Target, a bacterial AMP-binding enzyme C-terminal domain-containing protein: MITGRNKDIIIRGGENISAKEVEELIGSHPKVDQVAVVGMPDPILGERVCAFLKPRGNETITFEEIISFLKEKKTSVLYLPERIEIIDEIPLTNVGKVDKKRLKQWIAEKLIQEGKMKTDG

Starting binder, a nanobody: QVQLQESGGGLVEAGGSLRLSCLGSGLTSSIIAMGWFRQAPGKEREFVASIQWLDDRTNYADSVKGRFTISRDNAKNTVYLQMSSLKPEDTAVYYCAGAQRNRPTVWGQGTQVTVSS

Computed backbone of the complex, before any changes:
């Protein structure tokens, strides 16, 4: 069965996490306009879950707020994101779909820069 | 905040065995996985083994499969790396690392393993 190839899957420590299911959960939050969920590199787990959020209007969204919301909905700990990123616009491909490749590249680079600041400091 | 302390490194002959330990202290409830990494002189740090906290699922680098075993003591926030059939190419500083919910990966200071031929 090849349905897994048609699903957007994050492999976290060997566990398959559906990005679409995480997006549906987070997207139900009243402050969230759009959400895109990708895997980000992790030295121990291979991948971890990163959610890019576009807030509605001028709302302010925090990581703790999203986690509390998901816990109130009795979400499995496997589906809790490890990181959120607030962005003004979710990037689209030339055909109008969410450009997750670009988002993955962006978070991977940001993680590298955070590691450089720790080792340089 | 979590702190990690490795122990058990040393000098051993090729073919021999060592057991490394990693003791976690502090806010260890944030840990969701632990791993061992190693770094030989002039090389990048490389993954060796990991264990997930929730279900004890393990993963190993191909170069150590069948020779190394990662385990933990459920009562003590301690992770072990049992190394057997050691080879000179296993010589490295071995680091313990912990993946944390909502926080960056925490790293220990490392313990030297030297395998002589």
């Amino acid at each position: 069965m090849i349905t897994g190839r048609n699903k957007d899957i994050i492999i976290r420590g060997g566990e398959n996490i559906s990005a679409k299911e995480v997006e549906e959960l987070i997207g139900s939050h009243p402050k969230v306009d759009q959400v895109a969920v990708v895997g980000m590199p992790d030295p121990i787990l291979g991948e971890r879950v990163c959610a890019f959020l576009k807030p509605r209007g001028n709302e302010t969204i925090t990581f703790e707020e999203i986690i509390s919301f998901l816990k109130e909905k009795k979400t499995s700990v496997l589906y809790l994101p490890e990181r959120i990123e607030i962005i003004d616009e979710i990037p689209l491909t030339n055909v109008g779909k969410v450009d997750k490749k670009r988002l993955k590249q962006w978070i991977a680079e940001k993680l590298i820069q955070e590691g450089k600041m720790k080792t340089d400091g | 905040q979590v702190q990690l302390q490795e122990s058990g490194g040393g000098l051993v002959e090729a073919g021999g065995s060592l057991r490394l330990s990693c003791l976690g202290s502090g806010l260890t409830s944030s840990i969701i996985a632990m791993g061992w990494f190693r770094q030989a002189p002039g090389k990048e740090r490389e993954f060796v083994a990991s264990i997930q906290w929730l279900d004890d699922r393990t993963n190993y680098a191909d170069s150590v499969k069948g020779r190394f075993t990662i385990s933990r003591d459920n009562a003590k926030n301690t992770v072990y790396l049992q190394m057997s059939s050691l080879k000179p190419e296993d010589t490295a500083v071995y680091y313990c690392a912990g993946a944390q919910r909502n926080r960056p990966t925490v790293w220990g200071q490392g313990t030297q393993v030297t395998v002589s031929s």

Residues are numbered sequentially along each chain, not by an antibody scheme. All structures and binding effects here are computed, and none is measured.

The site includes a target loop carrying Pro43, Ile44 and Leu45, with Gly13, Glu15, Arg48 and Phe63 around it. At the start, the binder's Ile32, Ala33, Phe37, Ala97, Ala99 and Trp107 lie against that loop. In CDR2, Gln52 and Arg57 hydrogen-bond to the target's Gly13 backbone, and Arg57 forms a salt bridge with its Glu15. In CDR3, Gln100 and Asn102 meet the target's Arg48 and Phe63, respectively. Each candidate is compared with its parent, the best design so far.

What would you expect if A99K were applied to the binder? Expect weaker binding, likely. In the parent, Ala99 of CDR3 rests against the target's Ile44, whereas the candidate cannot be placed reliably. A long, positive lysine may fit poorly between that hydrophobic side chain and the target's positive Arg48. Ala99 stays.

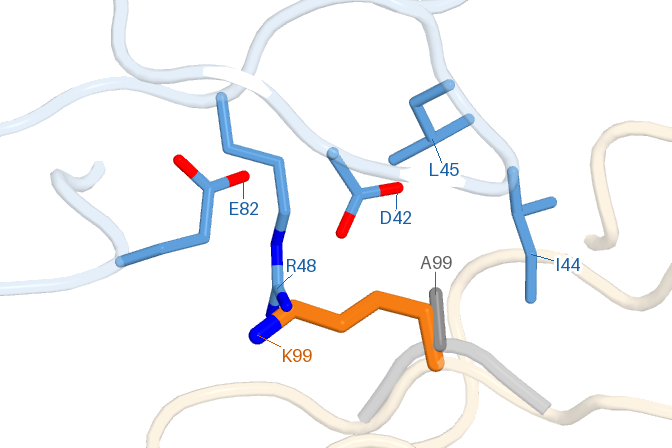
A99K laid onto the parent's pose near the target's Ile44 and Arg48, with the old side chain gray, the new one orange and target residues blue. Each close-up shows one of several predicted models, with close polar atoms joined by dashes; a bond that most other predictions lack is treated as absent in the text.

Is L54F+N102R+P104L harmful or helpful to the complex? Harmful, by prediction. The parent's Asn102 lies against the target's Phe63, while Leu54 in CDR2 and Pro104 in CDR3 only graze the target's Val77 and Lys118. The candidate's binding mode is uncertain. Added bulk or a looser CDR3 without its proline could be responsible, but the substitutions cannot be separated. None is kept.

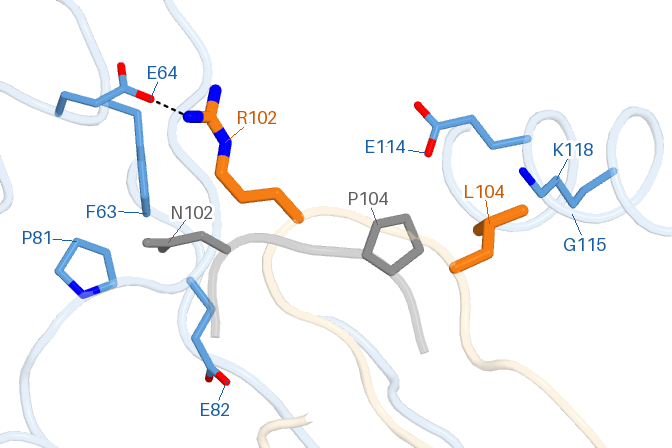
N102R+P104L with the target's Phe63, Glu82, Glu114 and Lys118.

Is W53M+G98A+R101W predicted to improve on the parent? Yes, it is an improvement. In CDR3, Arg101 only skimmed the target's Arg48 and Val77, but Trp101 settles against Ile67, Leu80 and Glu82. A broad aromatic ring plausibly suits this partly hydrophobic patch. Binder position 53 has no lasting contact either way, and position 98 still just brushes the target's Ile44. This comparison cannot divide the credit, and all three substitutions pass into the new parent.

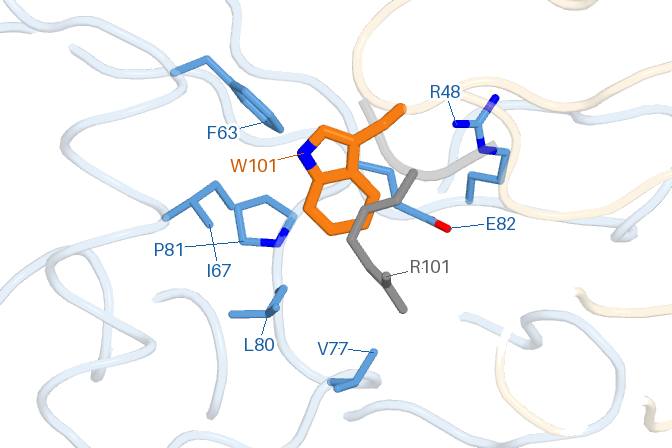
R101W among the target's Phe63, Ile67, Val77, Leu80 and Glu82.

Does the A97V candidate lose affinity for the target? Yes, a loss is predicted. Alanine and valine at the base of CDR3 both touch the target's Ile44, so the contacts do not explain it. The branched side chain may crowd a spot that alanine already fills. Ala97 remains.

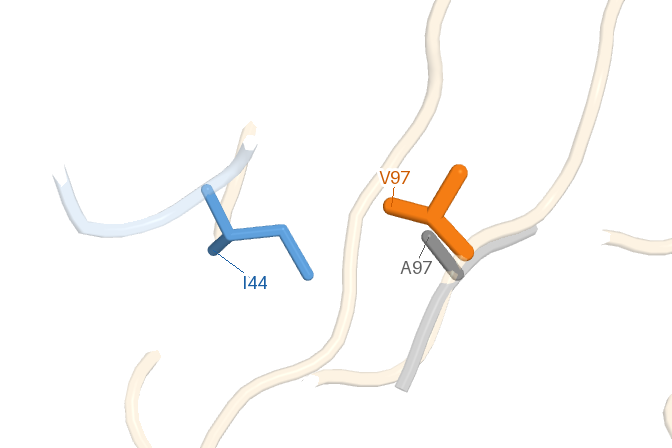
A97V beside the target's Ile44.

What would you expect from A97V+Q100Y+N102W? Expect much weaker binding. In the parent's CDR3, Ala97 touches the target's Ile44 and Gln100 makes a backbone hydrogen bond to its Arg48. Asn102 lies against the target's Phe63 and pairs backbone to backbone with Glu82. No dependable pose emerges for the candidate. A97V was unfavorable alone, and two large rings may further disturb the loop. The parent stands.

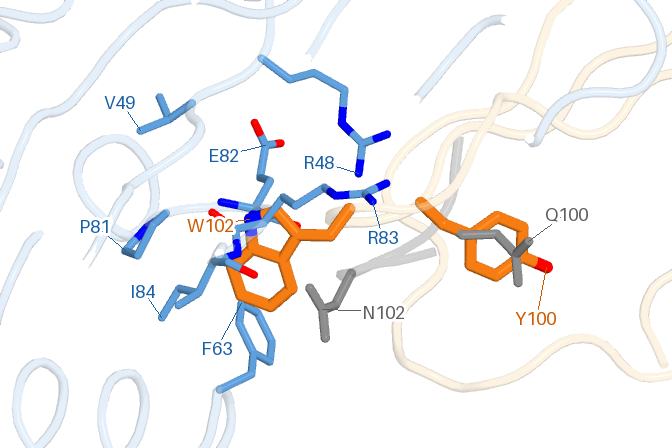
Q100Y+N102W laid onto the parent's pose, near the target's Arg48, Phe63 and Glu82.

Is Q52Y harmful or helpful? It is predicted to be very harmful. Gln52 of CDR2 sits against the target's Leu45, and with tyrosine the model finds no convincing arrangement. A rigid ring may be too large for a space that accepts a slim, flexible amide. Gln52 is retained.

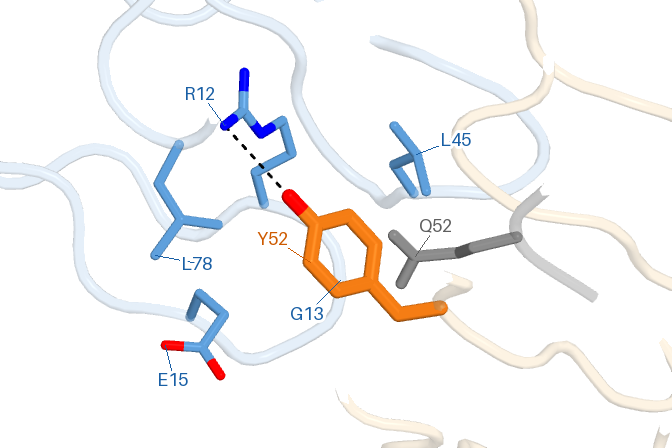
Q52Y near the target's Arg12, Gly13 and Leu45.

Is L54K predicted to be an improvement? No, it is a large step backward. Leu54 of CDR2 has no persistent target contact in this parent, and the candidate's placement is unreliable, so contacts offer no explanation. One possibility is that a charge is unwelcome near the target's hydrophobic Val77 and Leu78. Leu54 stays.

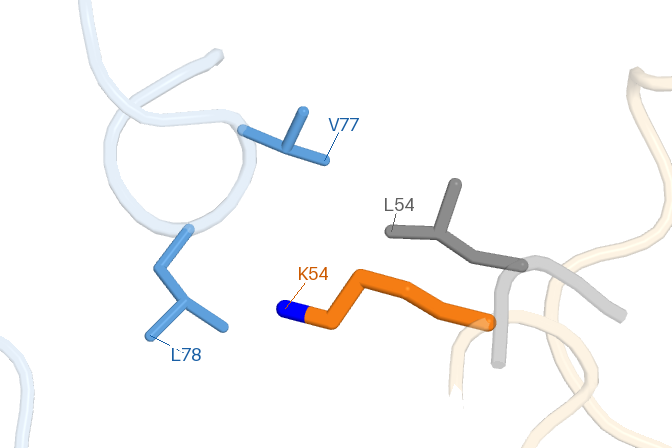
L54K with the target's Val77 and Leu78.

Does the S50R candidate lose affinity? Yes, according to the prediction. Ser50 of CDR2 hardly reaches the target's Ile44, whereas arginine lies against Gly13, Ile44 and Leu45 and hydrogen-bonds to the Ile44 backbone. The extra contact may not repay the cost of burying a charge beside hydrophobic residues. The substitution is dropped.

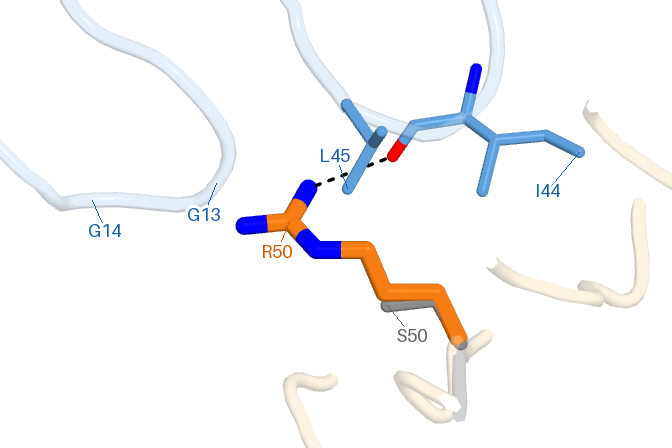
S50R beside the target's Gly13, Ile44 and Leu45.

What would you expect if T105S were applied? Expect far weaker binding. Thr105 of CDR3 hydrogen-bonds to the target's Asp42 in the parent, and the candidate has no trustworthy pose. Serine keeps the hydroxyl, so the size of the drop is hard to explain. Threonine's methyl group may help orient that hydroxyl or steady the loop. Thr105 remains.

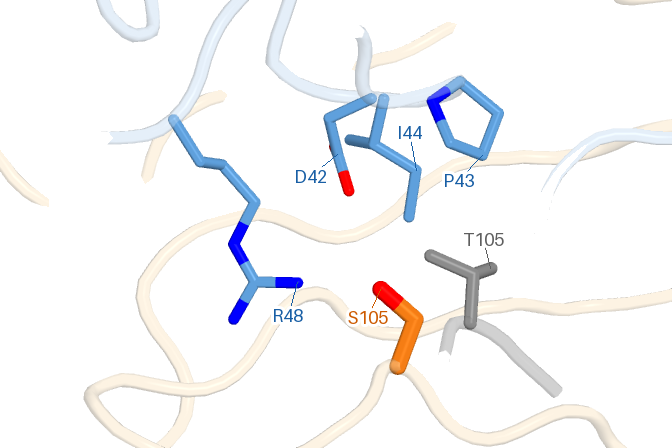
T105S near the target's Asp42, Pro43 and Arg48.

Is R57K harmful or helpful to the complex? Very helpful, by prediction. In this parent, Arg57 of CDR2 makes only the salt bridge with the target's Glu15. Lysine keeps it and also hydrogen-bonds to the Gly13 backbone, as arginine did in the starting design. Elsewhere, the binder's Asn102 gains a hydrogen bond to the target's Ile84 backbone. Lysine's compact charged tip may serve both of its partners while letting the binder seat better. This candidate becomes the parent.

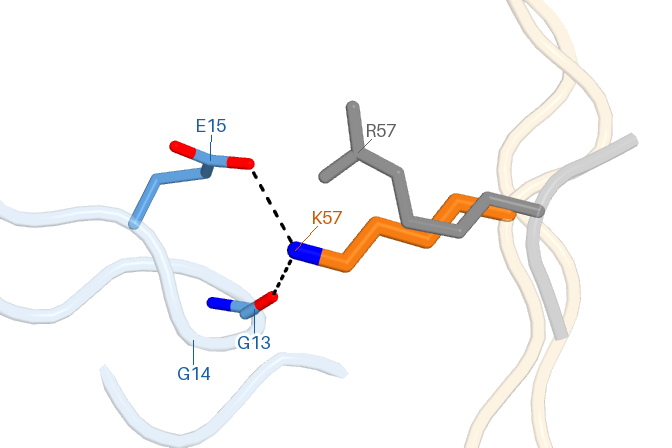
R57K with the target's Gly13, Gly14 and Glu15.

Is W101K predicted to improve on the parent? No, it falls far behind. Trp101 now covers the target's Phe63, Val77, Leu80 and Glu82, while lysine merely brushes Arg48 and Glu82. The binder's Asn102 also loses its bond to the target's Ile84, though Thr105 gains contact with Pro43. A thin, charged chain apparently cannot replace the ring's hydrophobic surface. Trp101 is kept.

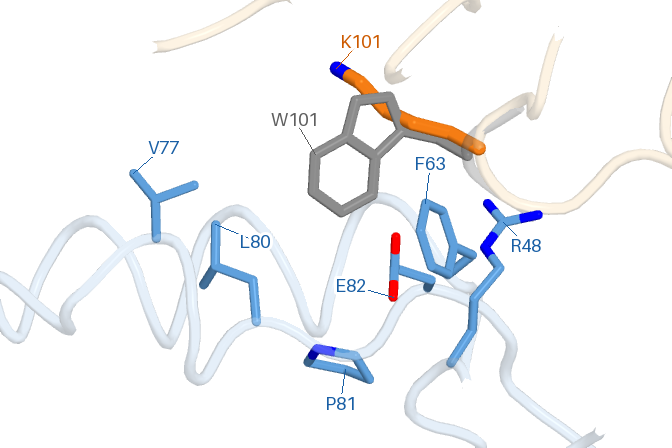
W101K among the target's Arg48, Phe63, Val77, Leu80 and Glu82.

Does the M34V candidate lose affinity? No, it is predicted to gain affinity. Either residue at this CDR1 position only grazes the target's Ile44, and the binder's Ala97 loses its contact with Ile44, so the contacts do not account for the gain. Position 34 usually points into a nanobody's core, where valine might adjust how the loops sit. The candidate is the new parent.

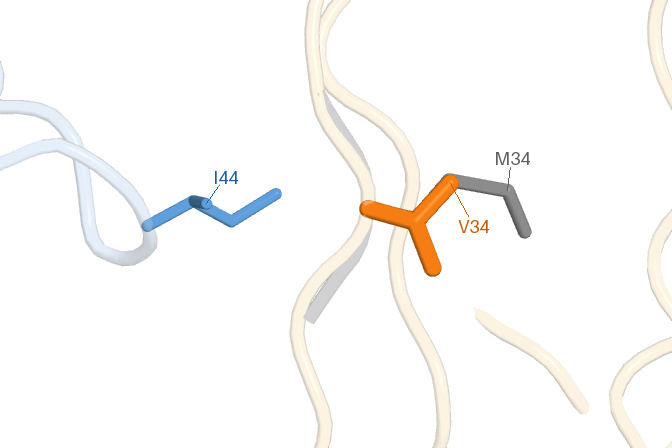
M34V near the target's Ile44.

What would you expect from A98G? Expect much weaker binding. This restores the starting glycine in CDR3 and so isolates one earlier substitution. Both residues make only glancing contact with the target's Ile44, and the binder's Gln52 even gains a hydrogen bond to the target's Gly13 backbone. Alanine's advantage may be internal, since it limits backbone freedom and could hold CDR3 in shape. Ala98 stays.

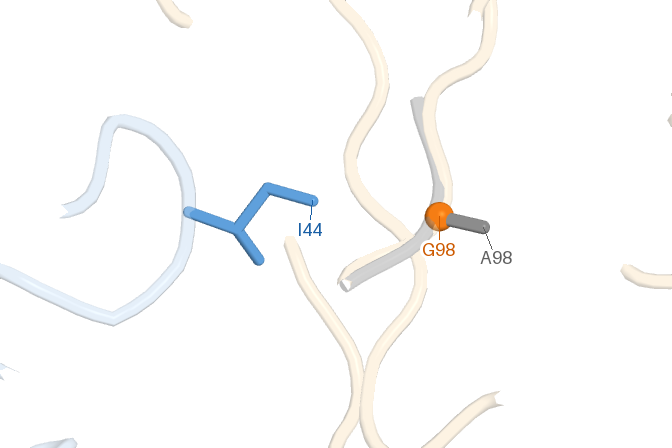
A98G beside the target's Ile44.

Is A33Y+K57G+N102T harmful or helpful? Severely harmful, in the prediction. The parent's Ala33, in CDR1, touches the target's Leu45, Lys57 holds its Gly13 and Glu15, and Asn102 engages its Phe63, Glu82 and Ile84. The candidate cannot be positioned with confidence. Glycine cannot form the salt bridge, tyrosine may crowd Leu45 and threonine may reshape CDR3, but their shares are unknown. The parent is unchanged.

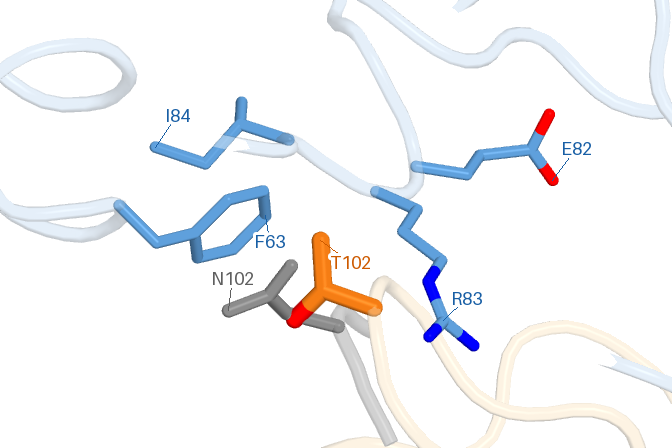
N102T laid onto the parent's pose, with the target's Phe63, Glu82 and Ile84.

Is W101R predicted to be an improvement? No, it is a major step backward. Arginine, the starting residue, keeps contact with the target's Phe63 and hydrogen-bonds to the Pro81 backbone, but gives up Val77, Leu80 and Glu82. The binder's Ala99 leaves the target's Arg48, Pro104 shifts from Glu114 to Lys118, and Gln52 gains a bond to the Gly13 backbone. As with lysine, lost hydrophobic coverage is the likely cause. Trp101 remains.

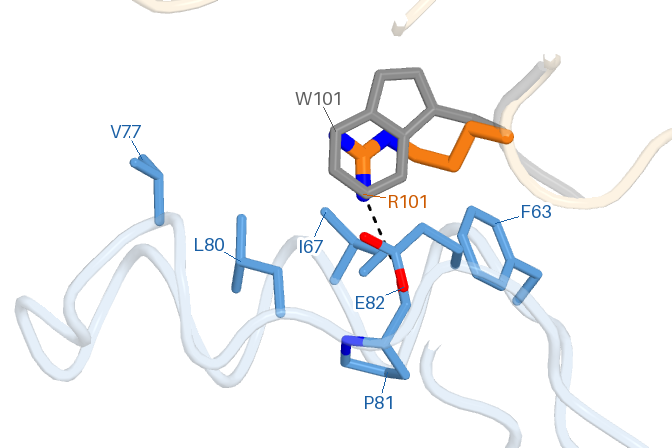
W101R among the target's Phe63, Val77, Leu80, Pro81 and Glu82.

Does the I32L+Q52R+K57R candidate lose affinity? Yes, a large loss is predicted. The parent's Ile32, in CDR1, rests on the target's Glu82, Gln52 touches its Leu45 and hydrogen-bonds to Arg12, and Lys57 holds its Gly13 and Glu15. The candidate's pose is unresolved. Arginine at 52 could repel the target's Arg12, and K57R undoes an earlier gain, but neither is isolated here. All three are discarded.

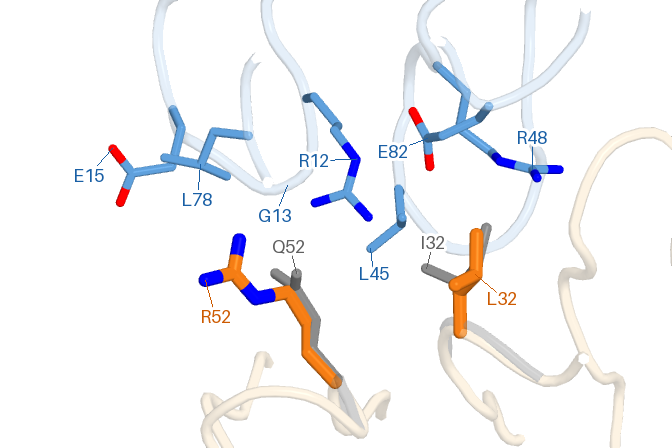
I32L+Q52R laid onto the parent's pose, near the target's Arg12, Leu45 and Glu82.

The best design carries M34V+W53M+R57K+G98A+R101W. It has a confidently modelled interface and is predicted to bind far better than the start.

Final sequence: QVQLQESGGGLVEAGGSLRLSCLGSGLTSSIIAVGWFRQAPGKEREFVASIQMLDDKTNYADSVKGRFTISRDNAKNTVYLQMSSLKPEDTAVYYCAAAQWNRPTVWGQGTQVTVSS

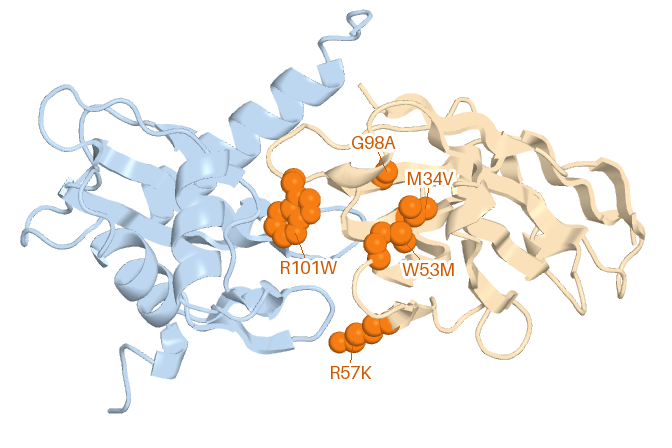
The final complex, with the target pale blue, the binder pale orange and side chains that differ from the start as orange spheres.

For this target, the predictions favor tryptophan at binder position 101, spread over the target's Phe63, Val77 and Leu80, and lysine at 57, reaching its Glu15 and Gly13 backbone. Beside the tryptophan, Gln100 and Asn102 hydrogen-bond to the target's Arg48, Glu82 and Ile84, though neither was varied alone. The binder's Ala33, Phe37, Gln52 and Trp107 enclose the target's loop from Pro43 to Leu45, and Leu54 meets its Val77.

The predictions also favor small binder residues near that loop: alanine at 97, 98 and 99, serine at 50 and valine at 34, along with threonine at 105. They disfavor positive charge at 50, 54, 99 or 101, tyrosine at 52, valine at 97 and glycine at 98. An added hydrogen bond alone is a poor guide, since several candidates gain one and are still predicted to bind more weakly.